# A nanobody against a Pseudooceanicola polyketide cyclase

A tryptophan lies on a beta sheet of our target, a polyketide cyclase from Pseudooceanicola. Methionine, leucine and tyrosine share that surface with it, along with several charged residues.

Target sequence: MGGFADTFVTRVPGQVPLSDYVAAFYTSPVFKAERLILRLAGHPSTDDDAIAVAQGTKDRFAIWRDPIRTQTELLMQEASGATASWFMVEPGSEETTLYFGSHVRPRADGSGMPFLFKVLAGFHNVYSHALLSAAARRLRAM

The binder is a 114-residue nanobody, and it starts as: QVQLVESGGGLVQAEGSLRLSCLVSGDISSNYVIGWYRQAPGKQREFVARIEPDGSIVYADSVRGRFTISKDNSKKTLYLQMGSLQPEDTAVYYCRLLDFLSYWGQGTQVTVSS

A model of the two together, with the target as the first chain:
Amino acid sequence: MGGFADTFVTRVPGQVPLSDYVAAFYTSPVFKAERLILRLAGHPSTDDDAIAVAQGTKDRFAIWRDPIRTQTELLMQEASGATASWFMVEPGSEETTLYFGSHVRPRADGSGMPFLFKVLAGFHNVYSHALLSAAARRLRAM
Amino acid sequence: QVQLVESGGGLVQAEGSLRLSCLVSGDISSNYVIGWYRQAPGKQREFVARIEPDGSIVYADSVRGRFTISKDNSKKTLYLQMGSLQPEDTAVYYCRLLDFLSYWGQGTQVTVSS
């Protein structure tokens, strides 16, 4: 199936539960830029919404819904199926490994050119690295 | 879908060596994490070694210096060369691929006798 899906990994000191990781991710300055765009498109969200989803007390915010959650993993899905985000924590003795997976599926009609898919894949990679890095910085400042 | 098939386990004497293989089939992303985990009887599954998307290799402290992870992209195979094996290394060893989601193999038993 076409599209782009990638997994990104980093490490932070200490024991970090899934809820703290997801909260830091969804409230990071980088992700807040996306939330601003979504707000202007009619899908507002607050930091309280994002934290509640991270804690498992709410099942949606903005365009994201239908969480599938375990103690260490969260999959958030966009209603149309065009995007999904996967989060995992893997605590070690002195640090926690953080995983972020992202999936963007092109439109089924193949409307994108091959060059456009390459540009979107490159942006996706850079953006995904920035998202994970921003979440890690927030966790280290806690 | 993605399938992972481990092989190479068996019974070996302490201080011996084994090489595990994991054949990866199916469509995988361009940016993934792949590695080995193990589960001893009555214990939780634990990390052993992984290869990250940039080619970086990370080992658990308990195996560093004794185990070597590698992959052969042309054969779509992940390897774990295990040396200086001790009874504490006895476990079912699992191959794991973190592509967008997490995929596990069925496991291969390694038993180290004293």
């Amino acid at each position: 199936m076409g599209g782009f899906a990638d997994t990104f990994v980093t490490r932070v000191p200490g024991q970090v539960p899934l809820s703290d990781y997801v909260a830091a991710f969804y409230t990071s300055p980088v992700f807040k830029a996306e939330r601003l765009i979504l707000r202007l498109a009619g899908h507002p969200s607050t930091d309280d919404d994002a934290i509640a989803v991270a804690q498992g007390t709410k099942d949606r915010f903005a365009i994201w819904r239908d969480p599938i959650r375990t103690q260490t993993e969260l999959l958030m899905q966009e209603a149309s199926g065009a995007t999904a985000s996967w989060f995992m924590v893997e605590p070690g003795s002195e640090e926690t490994t953080l995983y972020f997976g992202s999936h963007v599926r092109p439109r089924a009609d193949g409307s994108g050119m091959p060059f456009l898919f390459k540009v979107l894949a490159g942006f996706h990679n850079v953006y995904s690295h920035a998202l994970l890095s921003a979440a890690a910085r927030r966790l280290r400042a806690m | 879908q993605v399938q992972l098939v481990e092989s190479g386990g068996g019974l070996v004497q302490a201080e011996g060596s084994l090489r595990l293989s994991c054949l990866v089939s199916g469509d995988i992303s361009s940016n993934y994490v792949i590695g080995w985990y193990r589960q001893a009887p009555g214990k939780q599954r634990e990390f052993v070694a992984r290869i990250e998307p940039d080619g970086s290799i990370v080992y658990a402290d308990s195996v560093r210096g004794r185990f070597t992870i590698s992959k052969d992209n042309s054969k779509k195979t992940l390897y774990l060369q295990m040396g200086s094996l001790q009874p504490e290394d006895t476990a079912v060893y699992y191959c794991r691929l973190l592509d967008f989601l997490s995929y596990w193999g069925q496991g291969t038993q390694v038993t180290v006798s004293s």

Every structure and outcome here reflects a computational model's view of the interface, and none is a laboratory measurement. Residues are numbered sequentially along each chain, without an antibody numbering scheme. All mutations are in the binder, and each mutant is built from and compared with the incumbent, the best design so far.

## I57T and F100Y

I57 in CDR2 has no lasting contact with the target. F100 in CDR3 rests against target A5, L75, A84 and G101 through H103, and its backbone hydrogen-bonds to target T7. The predicted outcome for engagement of the target is an improvement, and this mutant becomes the incumbent.

Y100 touches target A5, L75 and W86 and hydrogen-bonds to target H103, while binder S29 gains a hydrogen bond to target D6. Since T57 stays out of contact, tyrosine's combination of ring and hydroxyl is the likelier cause, though the mutations are not separated.

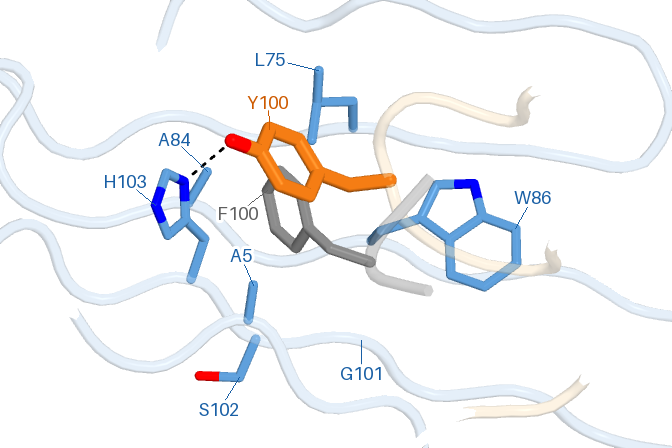
F100Y near target A5, L75, W86 and H103, with the old side chain gray, the new one orange and target residues blue. The close-ups each come from a single predicted structure, whose polar contacts are dashed; the text counts only contacts that most of the models share.

## L98S and Y100F

L98 in CDR3 lies against target Y99, with a backbone hydrogen bond to target T7, and Y100 bonds to target H103. With these mutations, the modelled association seems to deteriorate, so the incumbent stays.

S98 keeps the backbone bond but trades target Y99 for W86. F100 lacks the bond to H103, and binder R96 loses its salt bridge to target E73. Either the smaller side chain or the missing tyrosine hydroxyl could be responsible.

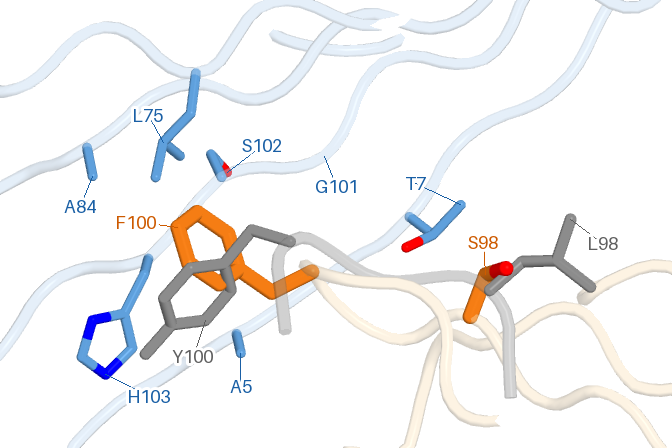
Y100F and L98S with target A5, T7, L75 and H103.

## T57I and Y100R

T57 has no regular partner, while Y100 sits among target A5, L75, W86 and H103. Together these mutations are predicted to disfavor binding strongly, and neither is kept.

The binder can no longer be placed reliably. Isoleucine merely restores the starting residue, so suspicion falls on arginine, which brings a charge to a largely nonpolar patch.

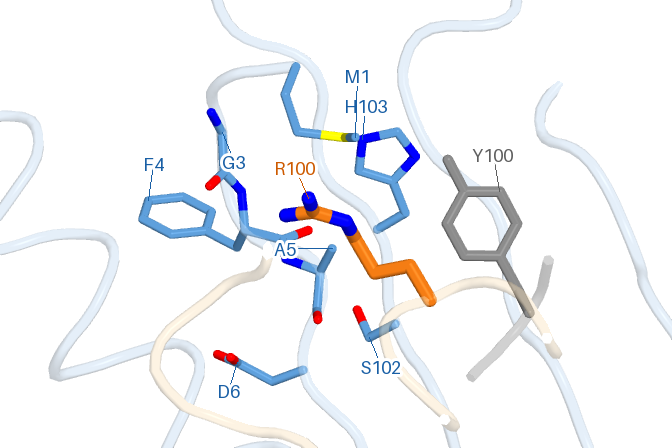
Y100R laid onto the incumbent's pose, near target A5, D6 and H103.

## E52Q

E52 in CDR2 touches target V9 and forms a salt bridge with target R11. If the binder acquires E52Q, the complex is expected to be far less stable, so E52 stays.

No dependable binding geometry emerges. Glutamine has nearly the shape of glutamate without its charge, which suggests that the charge is what counts opposite R11.

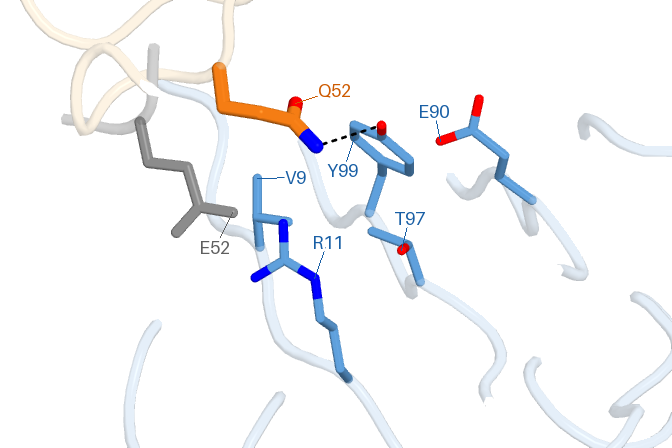
E52Q with target V9, R11 and Y99.

## L98F

L98 contacts target Y99 and bonds through its backbone to target T7. Phenylalanine here greatly weakens predicted binding and is discarded.

F98 keeps both interactions and reaches target M88, but binder Y37 no longer rests against target E90. A bulky, rigid ring may shift the binder on the sheet, so an added contact need not mean a better fit.

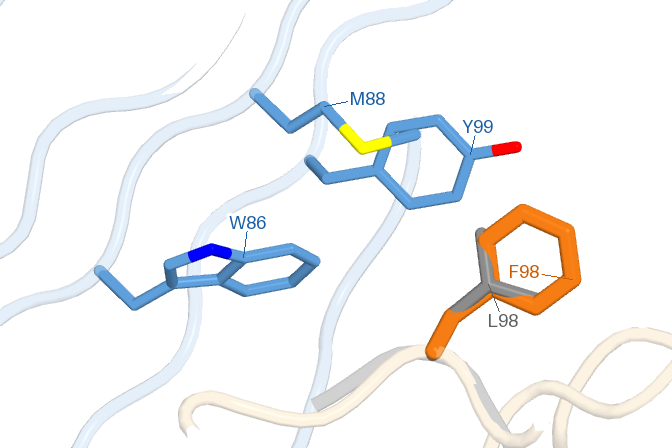
L98F beside target W86, M88 and Y99.

## P53G and L98I

P53 in CDR2 only grazes target T7 and V9, and L98 meets target T7 and Y99. The computed outcome for engagement is essentially no change, and the incumbent stands.

I98 reproduces leucine's contacts, and G53 has no persistent partner. Binder N31 loses a hydrogen bond to the backbone of target T7, and binder R96 loses its bridge to target E73. The contacts do not explain why these losses cost so little.

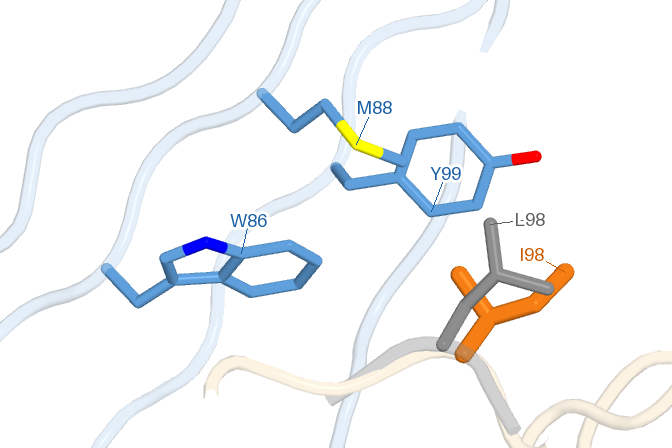
L98I beside target W86, M88 and Y99.

## R96H

R96 in CDR3 pairs with target E73 and leans on target M88. With R96H, the predicted association deteriorates sharply, so arginine is retained.

The mutant's position on the target is uncertain. Histidine is shorter and mostly uncharged at neutral pH, so it probably cannot sustain the salt bridge.

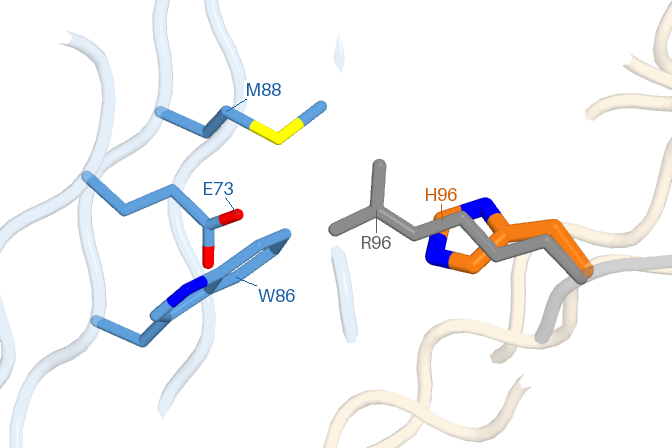
R96H laid onto the incumbent's pose, with target E73, W86 and M88.

## Y100H and S102T

Y100 occupies the patch around target W86 and H103, and binder S102, also in CDR3, hydrogen-bonds to target E73. This pair strongly disfavors binding in the model and is dropped.

There is no trustworthy complex to inspect. Histidine may cover the patch poorly, or threonine's branch may crowd its neighbors, and we cannot tell which matters.

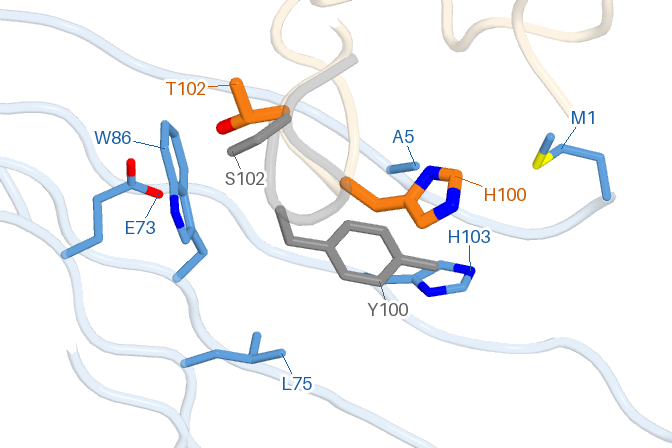
Y100H and S102T laid onto the incumbent's pose, with target E73, L75, W86 and H103.

## D27E and L98M

D27 in CDR1 makes no sustained contact, while L98 meets target T7 and Y99. Assuming the binder acquires both mutations, the complex is predicted to be more stable. This mutant is the new incumbent.

E27 also stays clear of the target, and M98 keeps leucine's partners, so the contacts leave the gain unexplained. Flexible methionine may settle more comfortably against the sheet, but a contribution from E27 cannot be excluded.

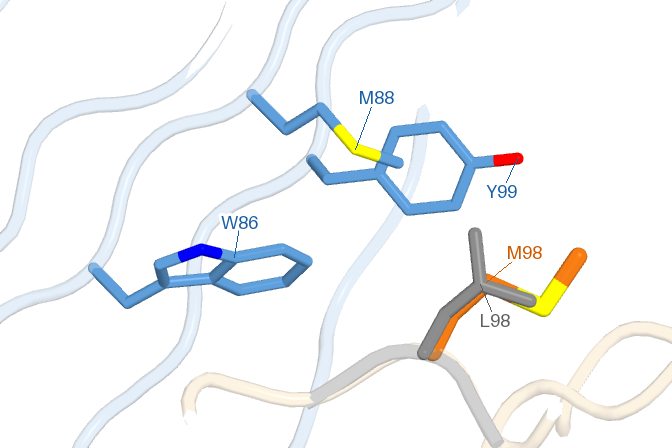
L98M beside target W86, M88 and Y99.

## R96T and D99H

R96 engages target E73 and M88, while binder D99 in CDR3 just brushes target T7 and W86. These mutations greatly weaken computed binding, and the incumbent stays.

The model finds no convincing placement. Threonine cannot replace arginine's reach or charge, although D99H may add a cost of its own.

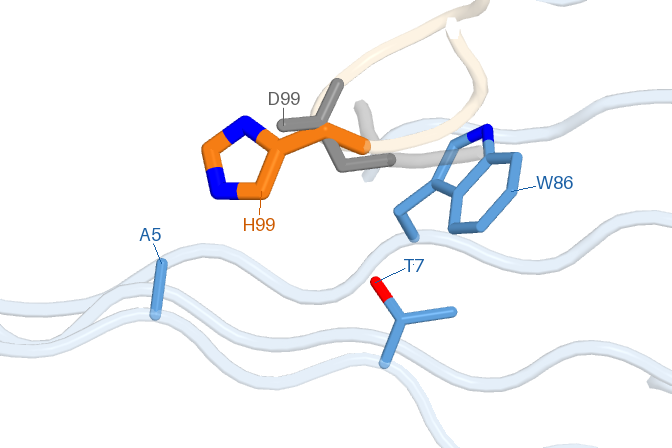
D99H with target A5, T7 and W86.

## S29D and R96Y

S29 in CDR1 hydrogen-bonds to target D6 and the backbone of target A5, and R96 bridges to target E73. The predicted outcome for engagement is a large loss, so neither mutation goes forward.

The binding geometry is unresolved, and both changes are plausible causes. Aspartate would put a negative charge beside target D6, while tyrosine removes the positive charge facing target E73.

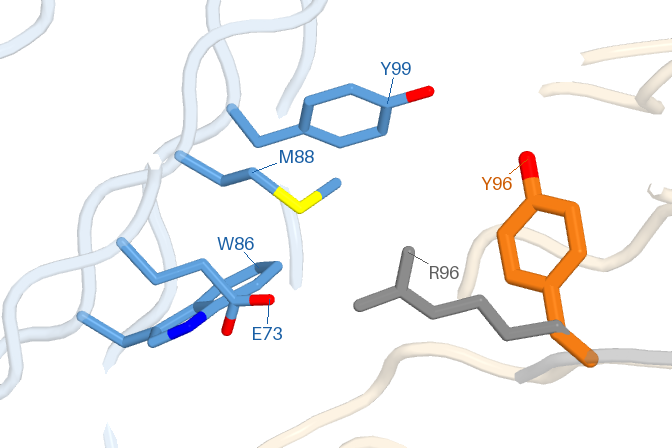
R96Y laid onto the incumbent's pose, with target E73, W86, M88 and Y99.

## S102M

Binder S102 hydrogen-bonds to target E73. With S102M, the modelled association seems to improve, and this mutant becomes the incumbent.

M102 gives up that bond and lies across target I68, E73 and W86. Nearby, binder M98 takes over from R96 in touching target M88, and binder Y100 loses contact with target L75. Burying more nonpolar surface around the tryptophan probably outweighs the lost hydrogen bond.

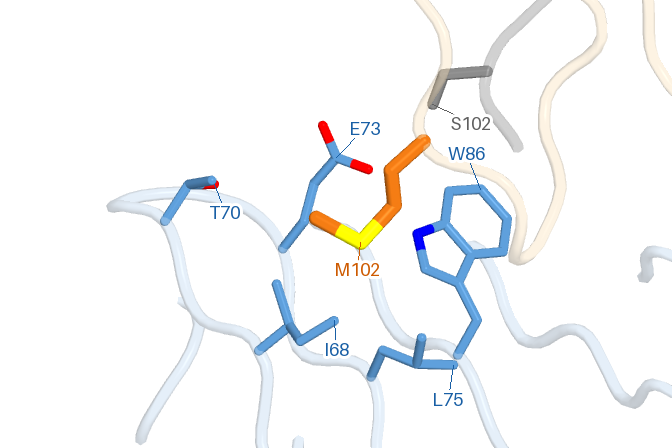
S102M with target I68, T70, E73, L75 and W86.

## P53F and R96G

P53 lightly touches target T7 and V9, and R96 still pairs with target E73. These mutations are predicted to disfavor binding heavily and are set aside.

No reliable arrangement is found. Glycine removes the salt bridge and may loosen CDR3, which fits the other replacements of R96, but the bulk of F53 could also interfere.

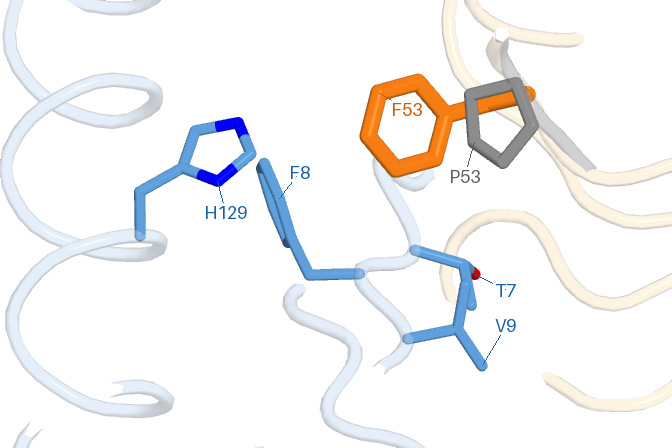
P53F laid onto the incumbent's pose, near target T7, F8 and V9.

## Y100R

Y100 now contacts target A5, W86 and H103, with a hydrogen bond to the histidine. If the binder acquires Y100R alone, the complex is expected to be far less stable, so tyrosine stays.

As with T57I and Y100R together, the binder has no clear placement. Arginine is therefore enough to cause the loss, presumably because this patch suits a large, uncharged ring.

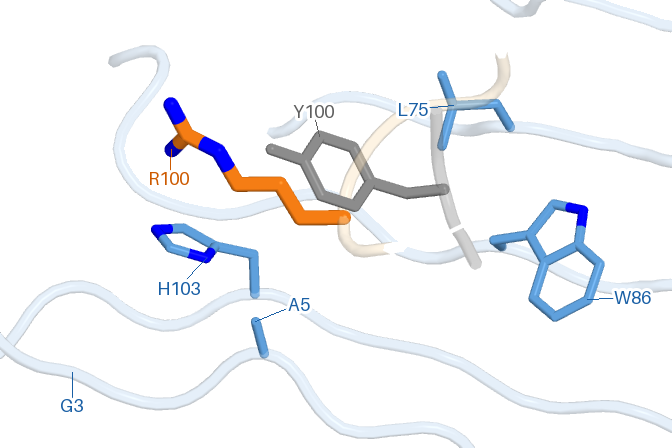
Y100R with target A5, L75, W86 and H103.

## V33A and M98Q

V33 in CDR1 nestles against target T7, V9 and Y99, while M98 covers target M88 and Y99. The pair severely weakens predicted binding and is not kept.

The new contacts cannot be read with confidence. Alanine is smaller than valine and glutamine more polar than methionine, so either may erode the nonpolar contact around target Y99.

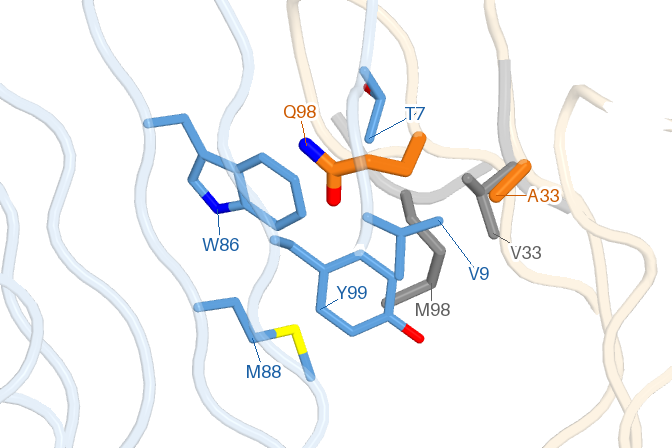
M98Q and V33A laid onto the incumbent's pose, with target T7, V9, M88 and Y99.

## D99E

Binder D99 makes only glancing contact with target T7 and W86. The computed outcome of D99E for engagement is a loss, and aspartate is retained.

E99 skims the same residues and carries the same charge, so the contacts offer no explanation. The shorter side chain might better support the shape of CDR3.

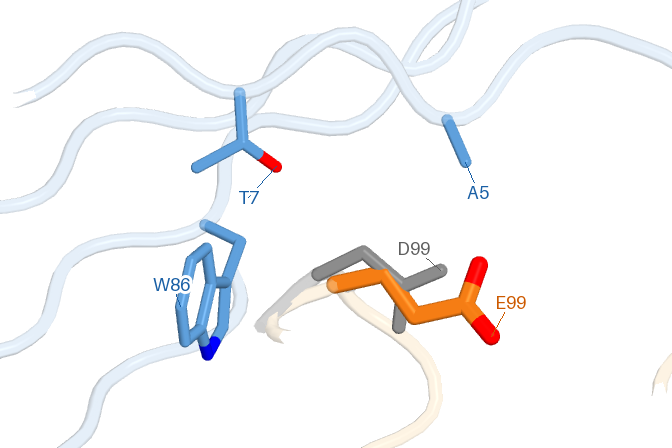
D99E with target A5, T7 and W86.

## V33R

V33 fits against target T7, V9 and Y99. With V33R, the predicted association deteriorates greatly, and the incumbent stands.

R33 still touches target V9 and Y99 and adds hydrogen bonds to target T7. However, binder S29 loses its bond to target D6, and binder N31 loses both its contact with D6 and its backbone pairing with T7. The long side chain probably pushes CDR1 away from this strand.

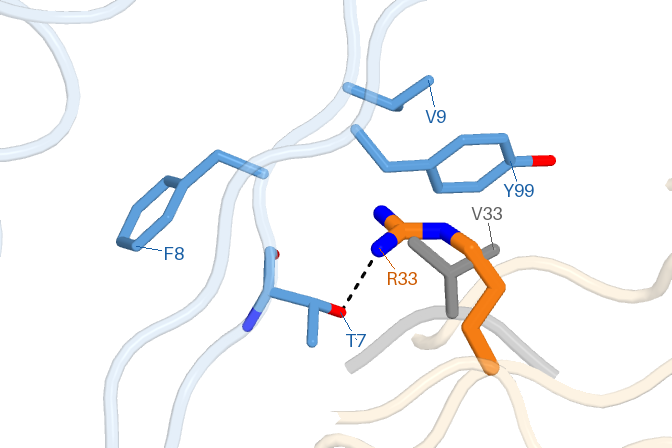
V33R with target T7, F8, V9 and Y99.

## R50S

R50 in CDR2 forms a salt bridge with target E90 and hydrogen-bonds to target T97 and Y99, although it lies near the positive target R11. Serine here disfavors binding in the model, so R50 stays.

S50 scarcely reaches target Y99, and binder V33 loses contact with target V9, while binder D61 gains a hydrogen bond to target S93. Arginine's polar network seems to be worth more than relief from the neighboring like charge.

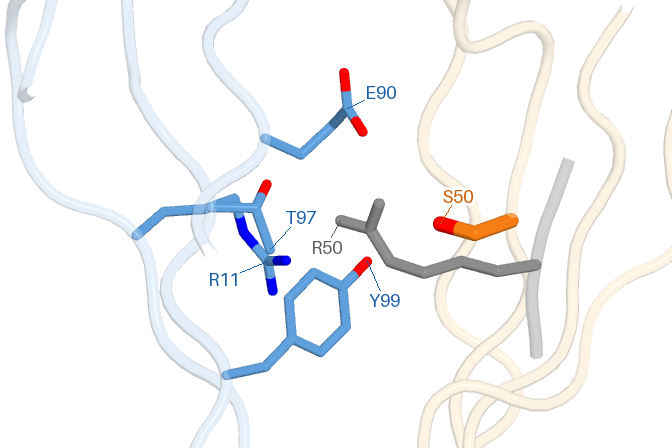
R50S with target R11, E90, T97 and Y99.

## The resulting design

The best design overall is the incumbent established by S102M. It carries D27E, I57T, L98M, F100Y and S102M, is predicted to bind far better than the starting nanobody, and has a confidently modelled interface.

Final sequence: QVQLVESGGGLVQAEGSLRLSCLVSGEISSNYVIGWYRQAPGKQREFVARIEPDGSTVYADSVRGRFTISKDNSKKTLYLQMGSLQPEDTAVYYCRLMDYLMYWGQGTQVTVSS

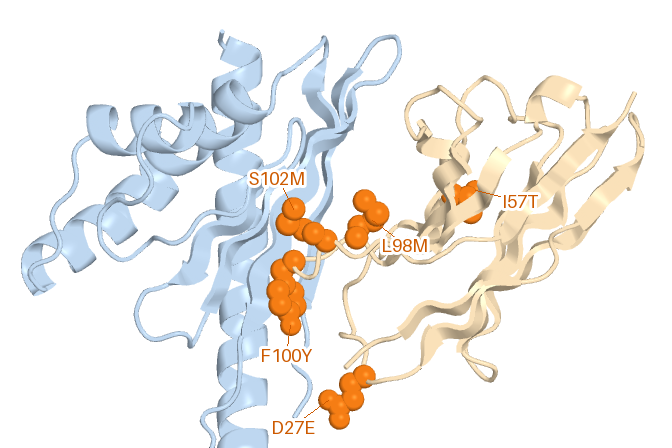
The whole final complex, with the target pale blue, the binder pale orange and side chains that differ from the start as orange spheres.

## What this target wants from a binder

The predictions favor uncharged, well-fitting CDR3 side chains around target W86. Binder position 100 does best with tyrosine, which can also bond to target H103, and position 102 with methionine, which reaches target I68. Position 98 suits a nonaromatic hydrophobic residue against target M88 and Y99. Of the retained mutations, only S102M shows its benefit in isolation.

Around this center, the predictions favor complementary charges: binder R96 opposite target E73, binder E52 opposite target R11, and binder R50 opposite target E90. In CDR1, small polar S29 and N31 hydrogen-bond along the target strand from A5 to T7, with compact V33 beside them. Binder position 99 prefers aspartate to glutamate despite its faint contact.

The predictions argue against removing those paired charges, placing arginine at binder position 33 or 100, or putting phenylalanine at 98. They favor extending nonpolar contact around the tryptophan while leaving the salt bridges and the CDR1 backbone pairing intact.